Designing a nanobody against an archaeal PC4-like protein

The target is an archaeal protein containing a transcriptional coactivator p15 (PC4) C-terminal domain: MANRPIKKFKSGSLEAAIWFNERENNGEIVGFKTVSLKKSWKDKEKDVWRNETLNIRKQDIAKLLVILNKVQEELLLNKEDNENE

The starting nanobody is: QVQLVESGGGLVQAGDSLRLACAASGITVSTYNMGWFRQAPGKEREYIARISSRDGKTYYADSVKGRYTISRDNAKNTAYLQMNSLKPEDTANYYCAADDAEYIDDNMELADYWGQGTQVTVSS

The site comprises target strand residues Lys7, Lys8, Phe9, Lys10, Ser11, Glu15 and Trp49, and loop residues Arg4, Gly12 and Ser13. The nanobody approaches mainly through CDR3. Numbering runs sequentially along each chain, without an antibody scheme.

All structures and binding outcomes here are computed, not measured. Each variant is built on and compared with the reference, the best design so far.

Q: Would I104R be predicted to disrupt binding?

A: Yes, it weakens predicted binding. In CDR3, Ile104 rests against the target's Ser11 and forms a backbone hydrogen bond with Lys10. With arginine, no reliable pose emerges. A positive charge may be unwelcome beside a lysine-rich strand.

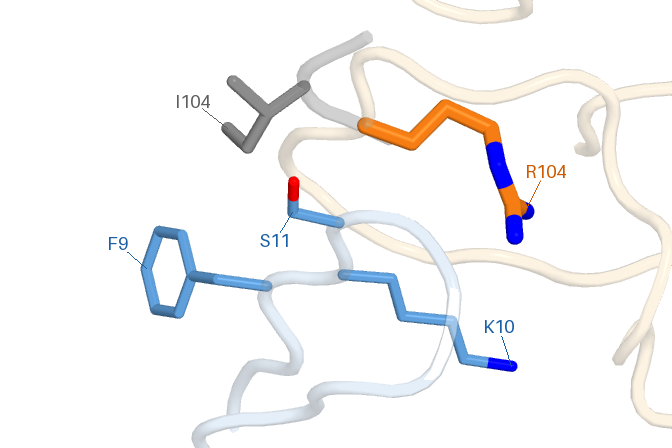
I104R near target Phe9, Lys10 and Ser11, with the old side chain gray, the new one orange and target residues blue. Each close-up shows one of several predicted models, with close polar atoms joined by dashes; the discussion ignores those that don't recur across predictions.

Q: Up, down or flat: predicted binding after S52R and Y103F?

A: Up, and this becomes the reference. Position 52, in CDR2, makes no lasting target contact with either residue. In CDR3, Phe103 lies against the target's Lys10 as tyrosine did, while binder Ile104 loses its packing on Ser11. These contacts do not explain the gain, and neither edit can claim it alone.

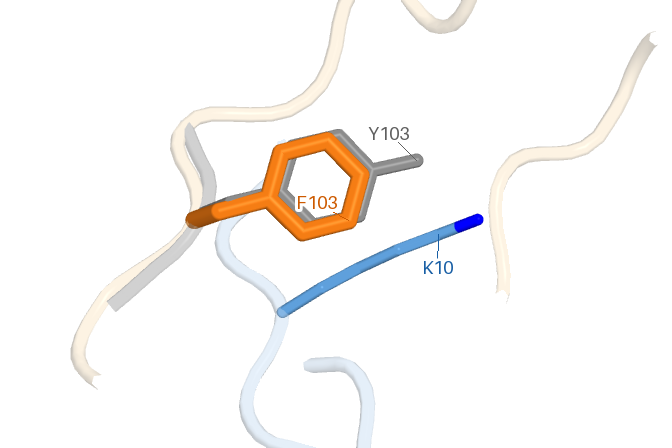
Y103F beside target Lys10.

Q: Should we expect Y113F to boost binding?

A: No, expect about the same, so the reference stays. Neither ring at this CDR3 position holds a contact with the target, which probably leaves the hydroxyl little to contribute.

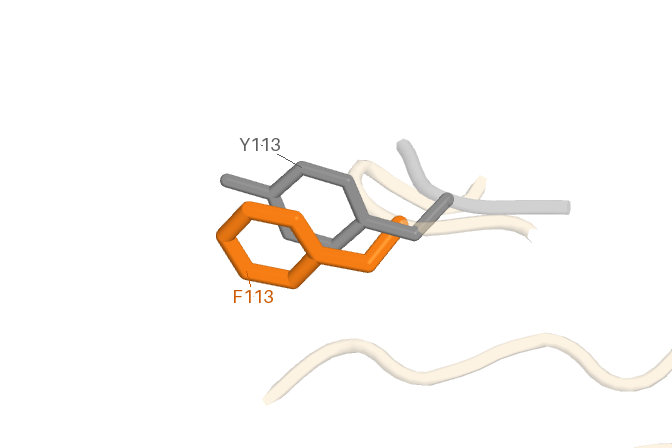
Y113F, with no target residue near enough to draw.

Q: How do Y32F and D106F change predicted binding?

A: They erode it. In CDR1, either ring at 32 only grazes the target's Arg4. In CDR3, Asp106 hydrogen-bonds to the backbone of target Gly12, whereas Phe106 finds no steady partner. Binder Asp105 picks up a bond to Gly12, and it and Ile104 gain packing on Ser11, so the contacts offer no clear cause.

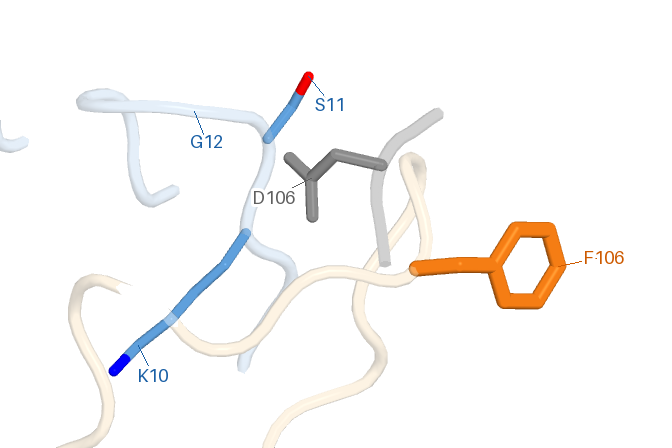
D106F near target Lys10, Ser11 and Gly12.

Q: Would the variant with D100S and I104F be predicted to bind less well than the reference?

A: Yes, far less well. Asp100, in CDR3, forms salt bridges with the target's Arg4 and Lys8, while serine merely brushes Lys8. Phe104 keeps the backbone bond to Lys10 and adds packing on Phe9 and Ser11, and hydrogen bonds appear elsewhere. Losing the charge plausibly outweighs these gains, though the edits are not separated.

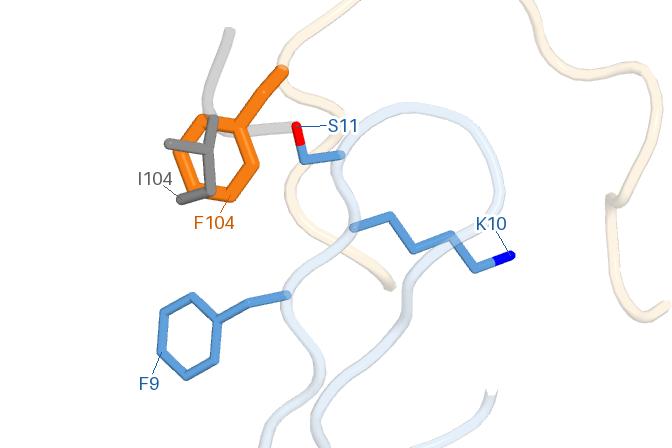
I104F near target Phe9, Lys10 and Ser11.

Q: Would D100R and I104T disrupt binding in the model?

A: Yes, severely. No dependable pose remains to show what becomes of Asp100's salt bridges or Ile104's backbone bond. Arginine brings a positive charge to a position facing the target's Arg4 and Lys8, so repulsion is a likely factor, though threonine may contribute.

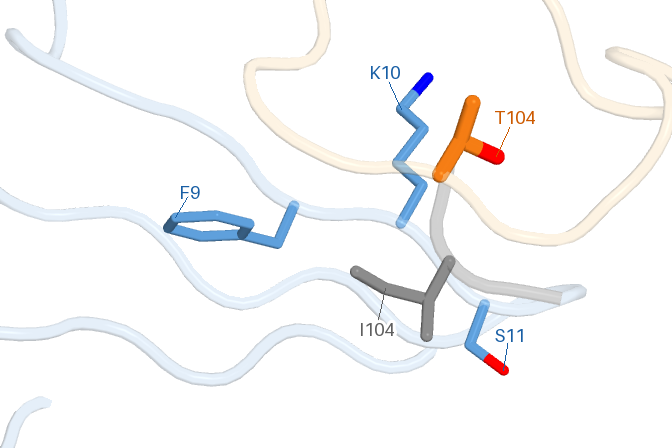
I104T near target Phe9, Lys10 and Ser11, with the variant laid onto the earlier design's pose.

Q: Does predicted binding go up, down or stay flat after Y32E?

A: Up, giving a new reference. Tyr32 only skims the target's Arg4, but glutamate forms a salt bridge with it, and binder Asp100 now packs against Arg4 too. This edit comes alone, so the gain is its own, most likely from pairing opposite charges.

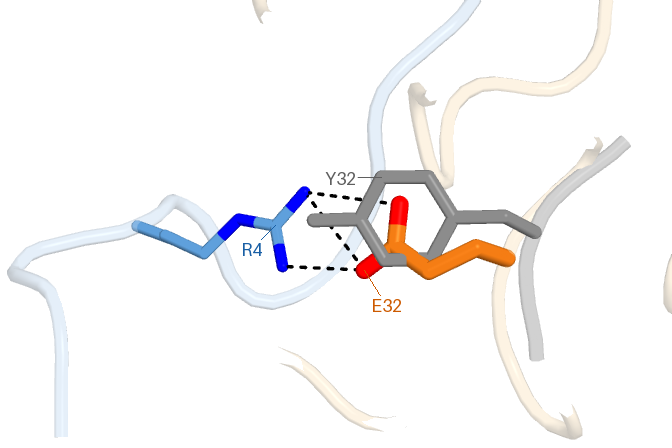
Y32E beside target Arg4.

Q: Should we expect a boost from F103W and Y113D?

A: No, expect a steep decline. Trp103 lies on the target's Lys10 just as phenylalanine does. Tyr113 lightly touches target Ala2 and Arg4 in this reference, whereas Asp113 holds no contact, and binder Asp100 loses its packing on Arg4. The larger ring at 103 or the missing ring at 113 might unsettle CDR3, but the contacts say little.

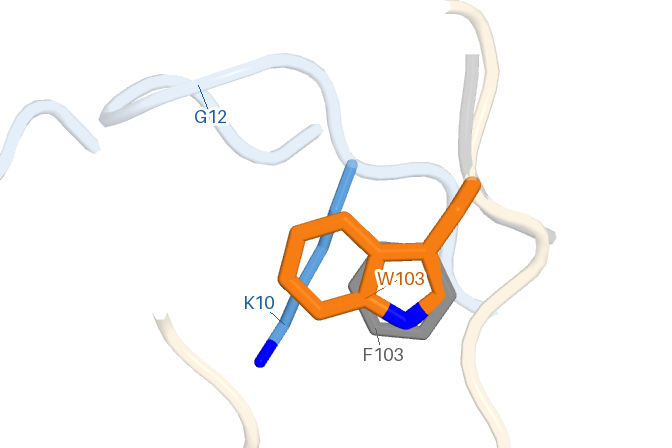
F103W near target Lys10 and Gly12.

Q: What do D100T and E102A do to predicted binding?

A: They erode it sharply. Thr100 offers a hydrogen bond to the target's Lys8 in place of salt bridges to Arg4 and Lys8. In CDR3, Glu102 packs on Phe9 and pairs its backbone with Lys8 and Lys10; alanine keeps the Lys8 bond and leans on Lys7. The backbone pairing with Lys10 passes from binder residues 102 and 104 to Phe103, suggesting that the loop slips along the strand. Binder Glu32 also loses its salt bridge.

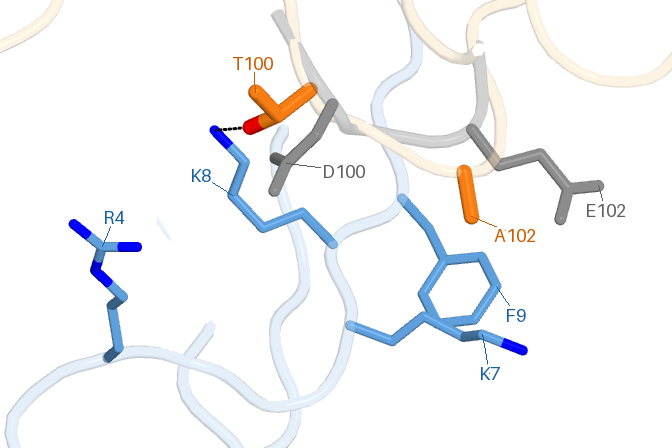
E102A and D100T near target Arg4, Lys7, Lys8 and Phe9.

Q: Is the A101E variant expected to bind less well than the reference?

A: Yes, much less well. Ala101, in CDR3, nestles against the target's Lys8 and Lys10, and with glutamate the pose becomes uncertain. An acid looks attractive beside lysines, but there may be no room for it, and binder Asp99, Asp100 and Asp112 already engage those charges.

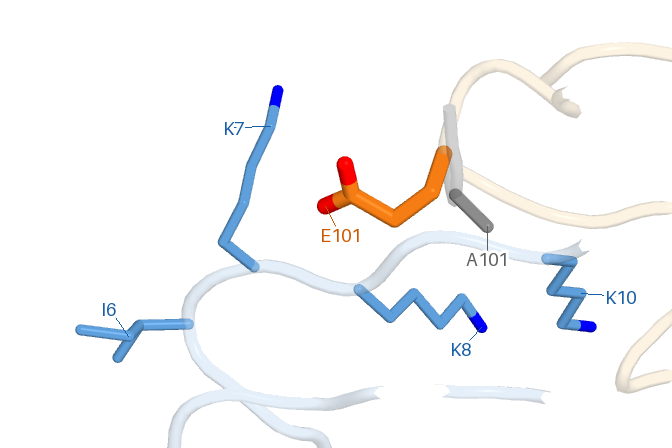
A101E near target Ile6, Lys7, Lys8 and Lys10.

Q: Would F103Y and I104T be predicted to disrupt binding?

A: Yes, predicted binding falls. The restored Tyr103 still rests on the target's Lys10. Thr104 keeps the backbone pairing and trades isoleucine's packing on Ser11 for hydrogen bonds to Ser11 and the Lys10 backbone. Both edits add a hydroxyl, and the new bonds may not repay the cost of shedding water.

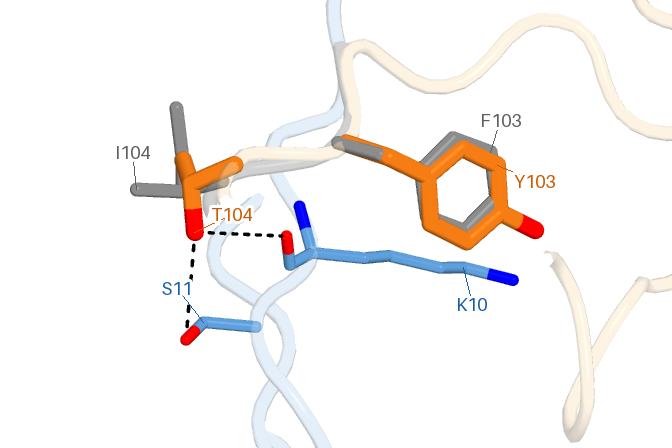
I104T and F103Y near target Lys10 and Ser11.

Q: Up, down or flat: computed binding after I27D and I104N?

A: Far down. Ile27, in CDR1, barely reaches the target's Arg4, while Ile104 sits against Lys10 and Ser11. The variant has no trustworthy pose. Both edits replace a hydrophobic side chain with a polar one, which could disturb either loop's shape.

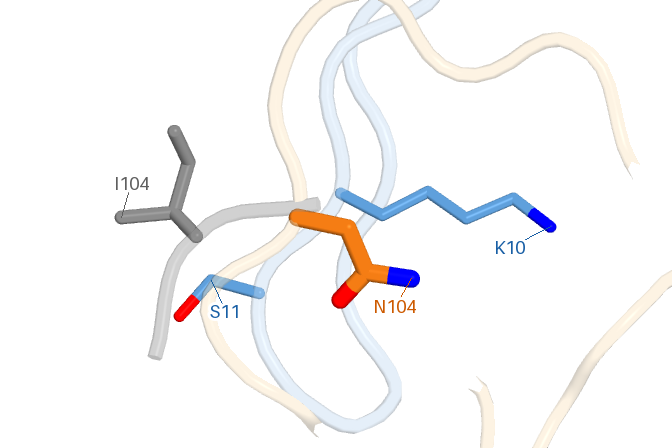
I104N near target Lys10 and Ser11.

Q: Should we expect D106G and L110F to boost binding?

A: Yes, a boost is likely, and this becomes the reference. Gly106 gives up the hydrogen bond to the target's Gly12, but binder Asp105 takes it over and packs on Ser11. In CDR3, Phe110 retains leucine's backbone bond to Lys10 and packing on Ser13 and Trp49, and also reaches Gly12. The ring may cover this patch better, or glycine may ease the loop's turn.

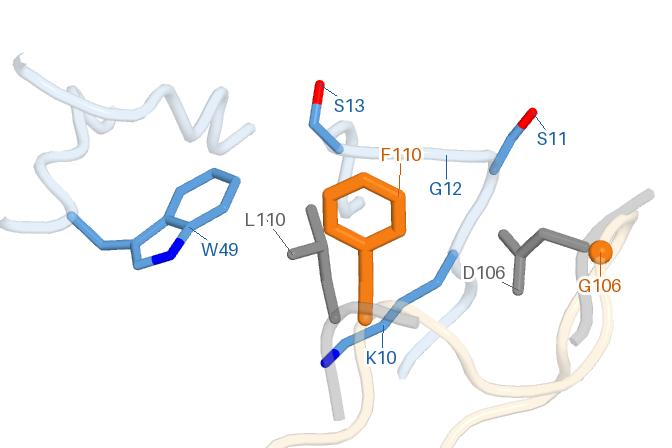
L110F and D106G near target Lys10, Ser11, Gly12, Ser13 and Trp49.

Q: How do D100Q and E102Q change modelled binding?

A: They erode it heavily. Gln100 hydrogen-bonds to the target's Arg4, but the salt bridges to Arg4 and Lys8 vanish. Gln102 still bonds to the Lys8 backbone, yet loses the salt bridge to Lys7, the backbone bond to Lys10 and the packing on Phe9. Neutral amides seem poor substitutes for this pair of acids.

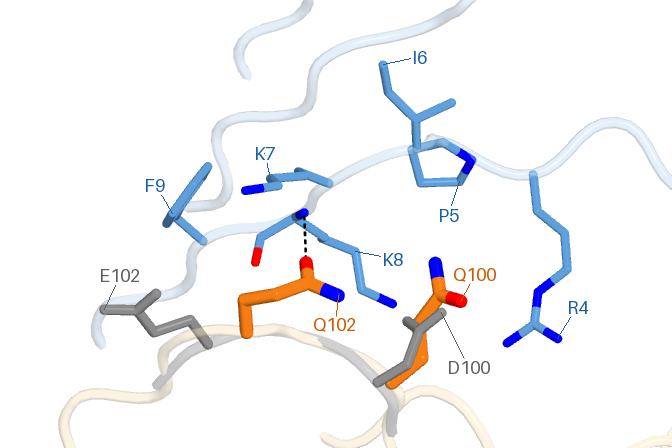
E102Q and D100Q near target Arg4, Pro5, Ile6, Lys7, Lys8 and Phe9.

Q: Would the variant with I27N and D112G be predicted to bind less well?

A: Yes, far less well, and its pose is unresolved. Ile27 has only a glancing contact with the target's Arg4, but Asp112, in CDR3, forms salt bridges with Lys8 and Lys10. Glycine cannot, which probably matters more than relieving repulsion from nearby target Glu15. I27N may share the blame.

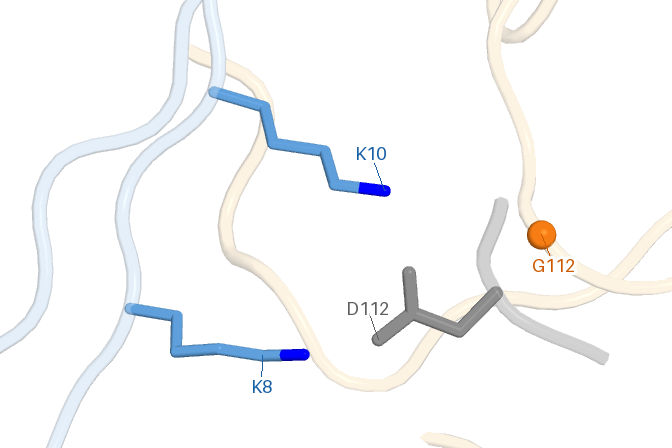
D112G near target Lys8 and Lys10.

Q: Would D100Y and F110L disrupt predicted binding?

A: Yes, it declines. Tyr100 lies against the target's Arg4 and Lys8 and hydrogen-bonds to the Pro5 backbone, perhaps partly offsetting the lost salt bridges. Leu110 keeps Ser13 and Trp49 but no longer covers Gly12, and binder Glu102 loses its salt bridge to Lys7.

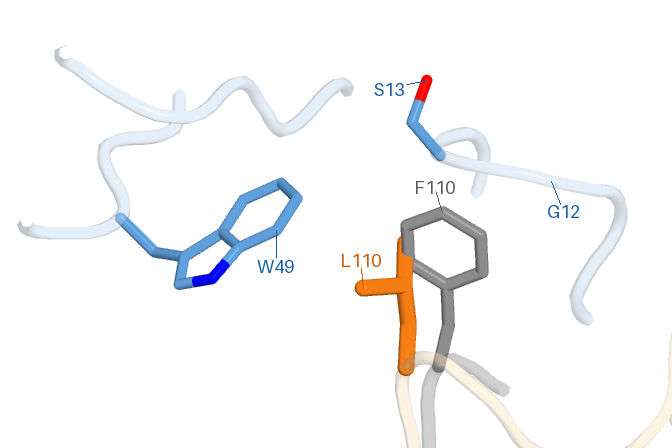
F110L near target Gly12, Ser13 and Trp49.

Q: Up, down or flat: predicted binding after F110V and D112N?

A: Steeply down. Val110 keeps the backbone bond to the target's Lys10 and touches Gly12, but no longer reaches Ser13 or Trp49. Asn112 has a hydrogen bond to Lys10 where aspartate has salt bridges to Lys8 and Lys10. Lost packing and lost charge could both contribute.

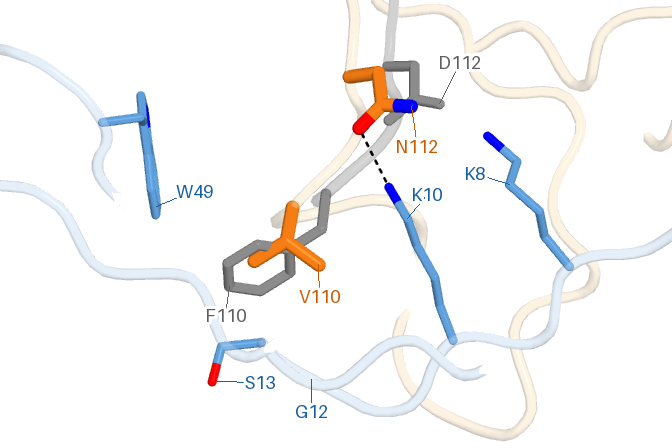
F110V and D112N near target Lys8, Lys10, Gly12, Ser13 and Trp49.

The best design overall carries Y32E, S52R, Y103F, D106G and L110F. It is predicted to bind far better than the start, with moderate confidence in the modelled interface.

Its sequence is: QVQLVESGGGLVQAGDSLRLACAASGITVSTENMGWFRQAPGKEREYIARIRSRDGKTYYADSVKGRYTISRDNAKNTAYLQMNSLKPEDTANYYCAADDAEFIDGNMEFADYWGQGTQVTVSS

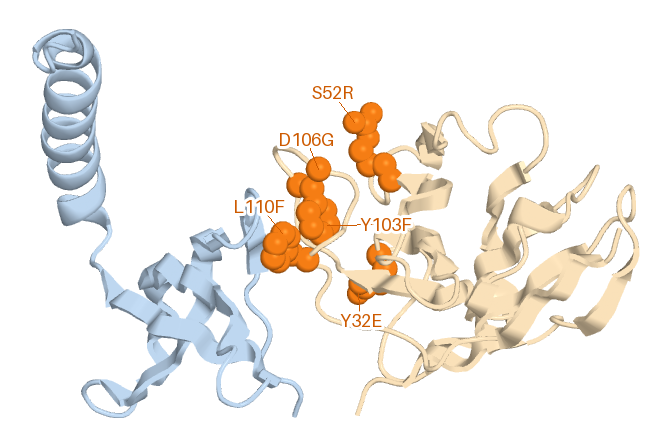
The final complex, with the target pale blue, the binder pale orange and side chains that differ from the start as orange spheres.

So what does this target want? The predictions favor well-placed acids facing its basic residues: binder Glu32 at Arg4, Asp100 at Arg4 and Lys8, Glu102 at Lys7, and Asp99 and Asp112 at Lys8 and Lys10. Binder residues 102 and 104 pair their backbones with the target strand, and Asp105 hydrogen-bonds to Ser11 and Gly12.

Among these, the models favor a small alanine at 101, phenylalanine at 103 against Lys10, isoleucine at 104, and a large hydrophobic side chain at 110 spanning Gly12, Ser13 and Trp49. Most of these preferences rest on paired edits, and Asp99 and Asp105 are never varied. The predictions advise against removing the acids at 100, 102 and 112, placing arginine or polar residues at 104, or adding an acid at 101, however close the lysines are.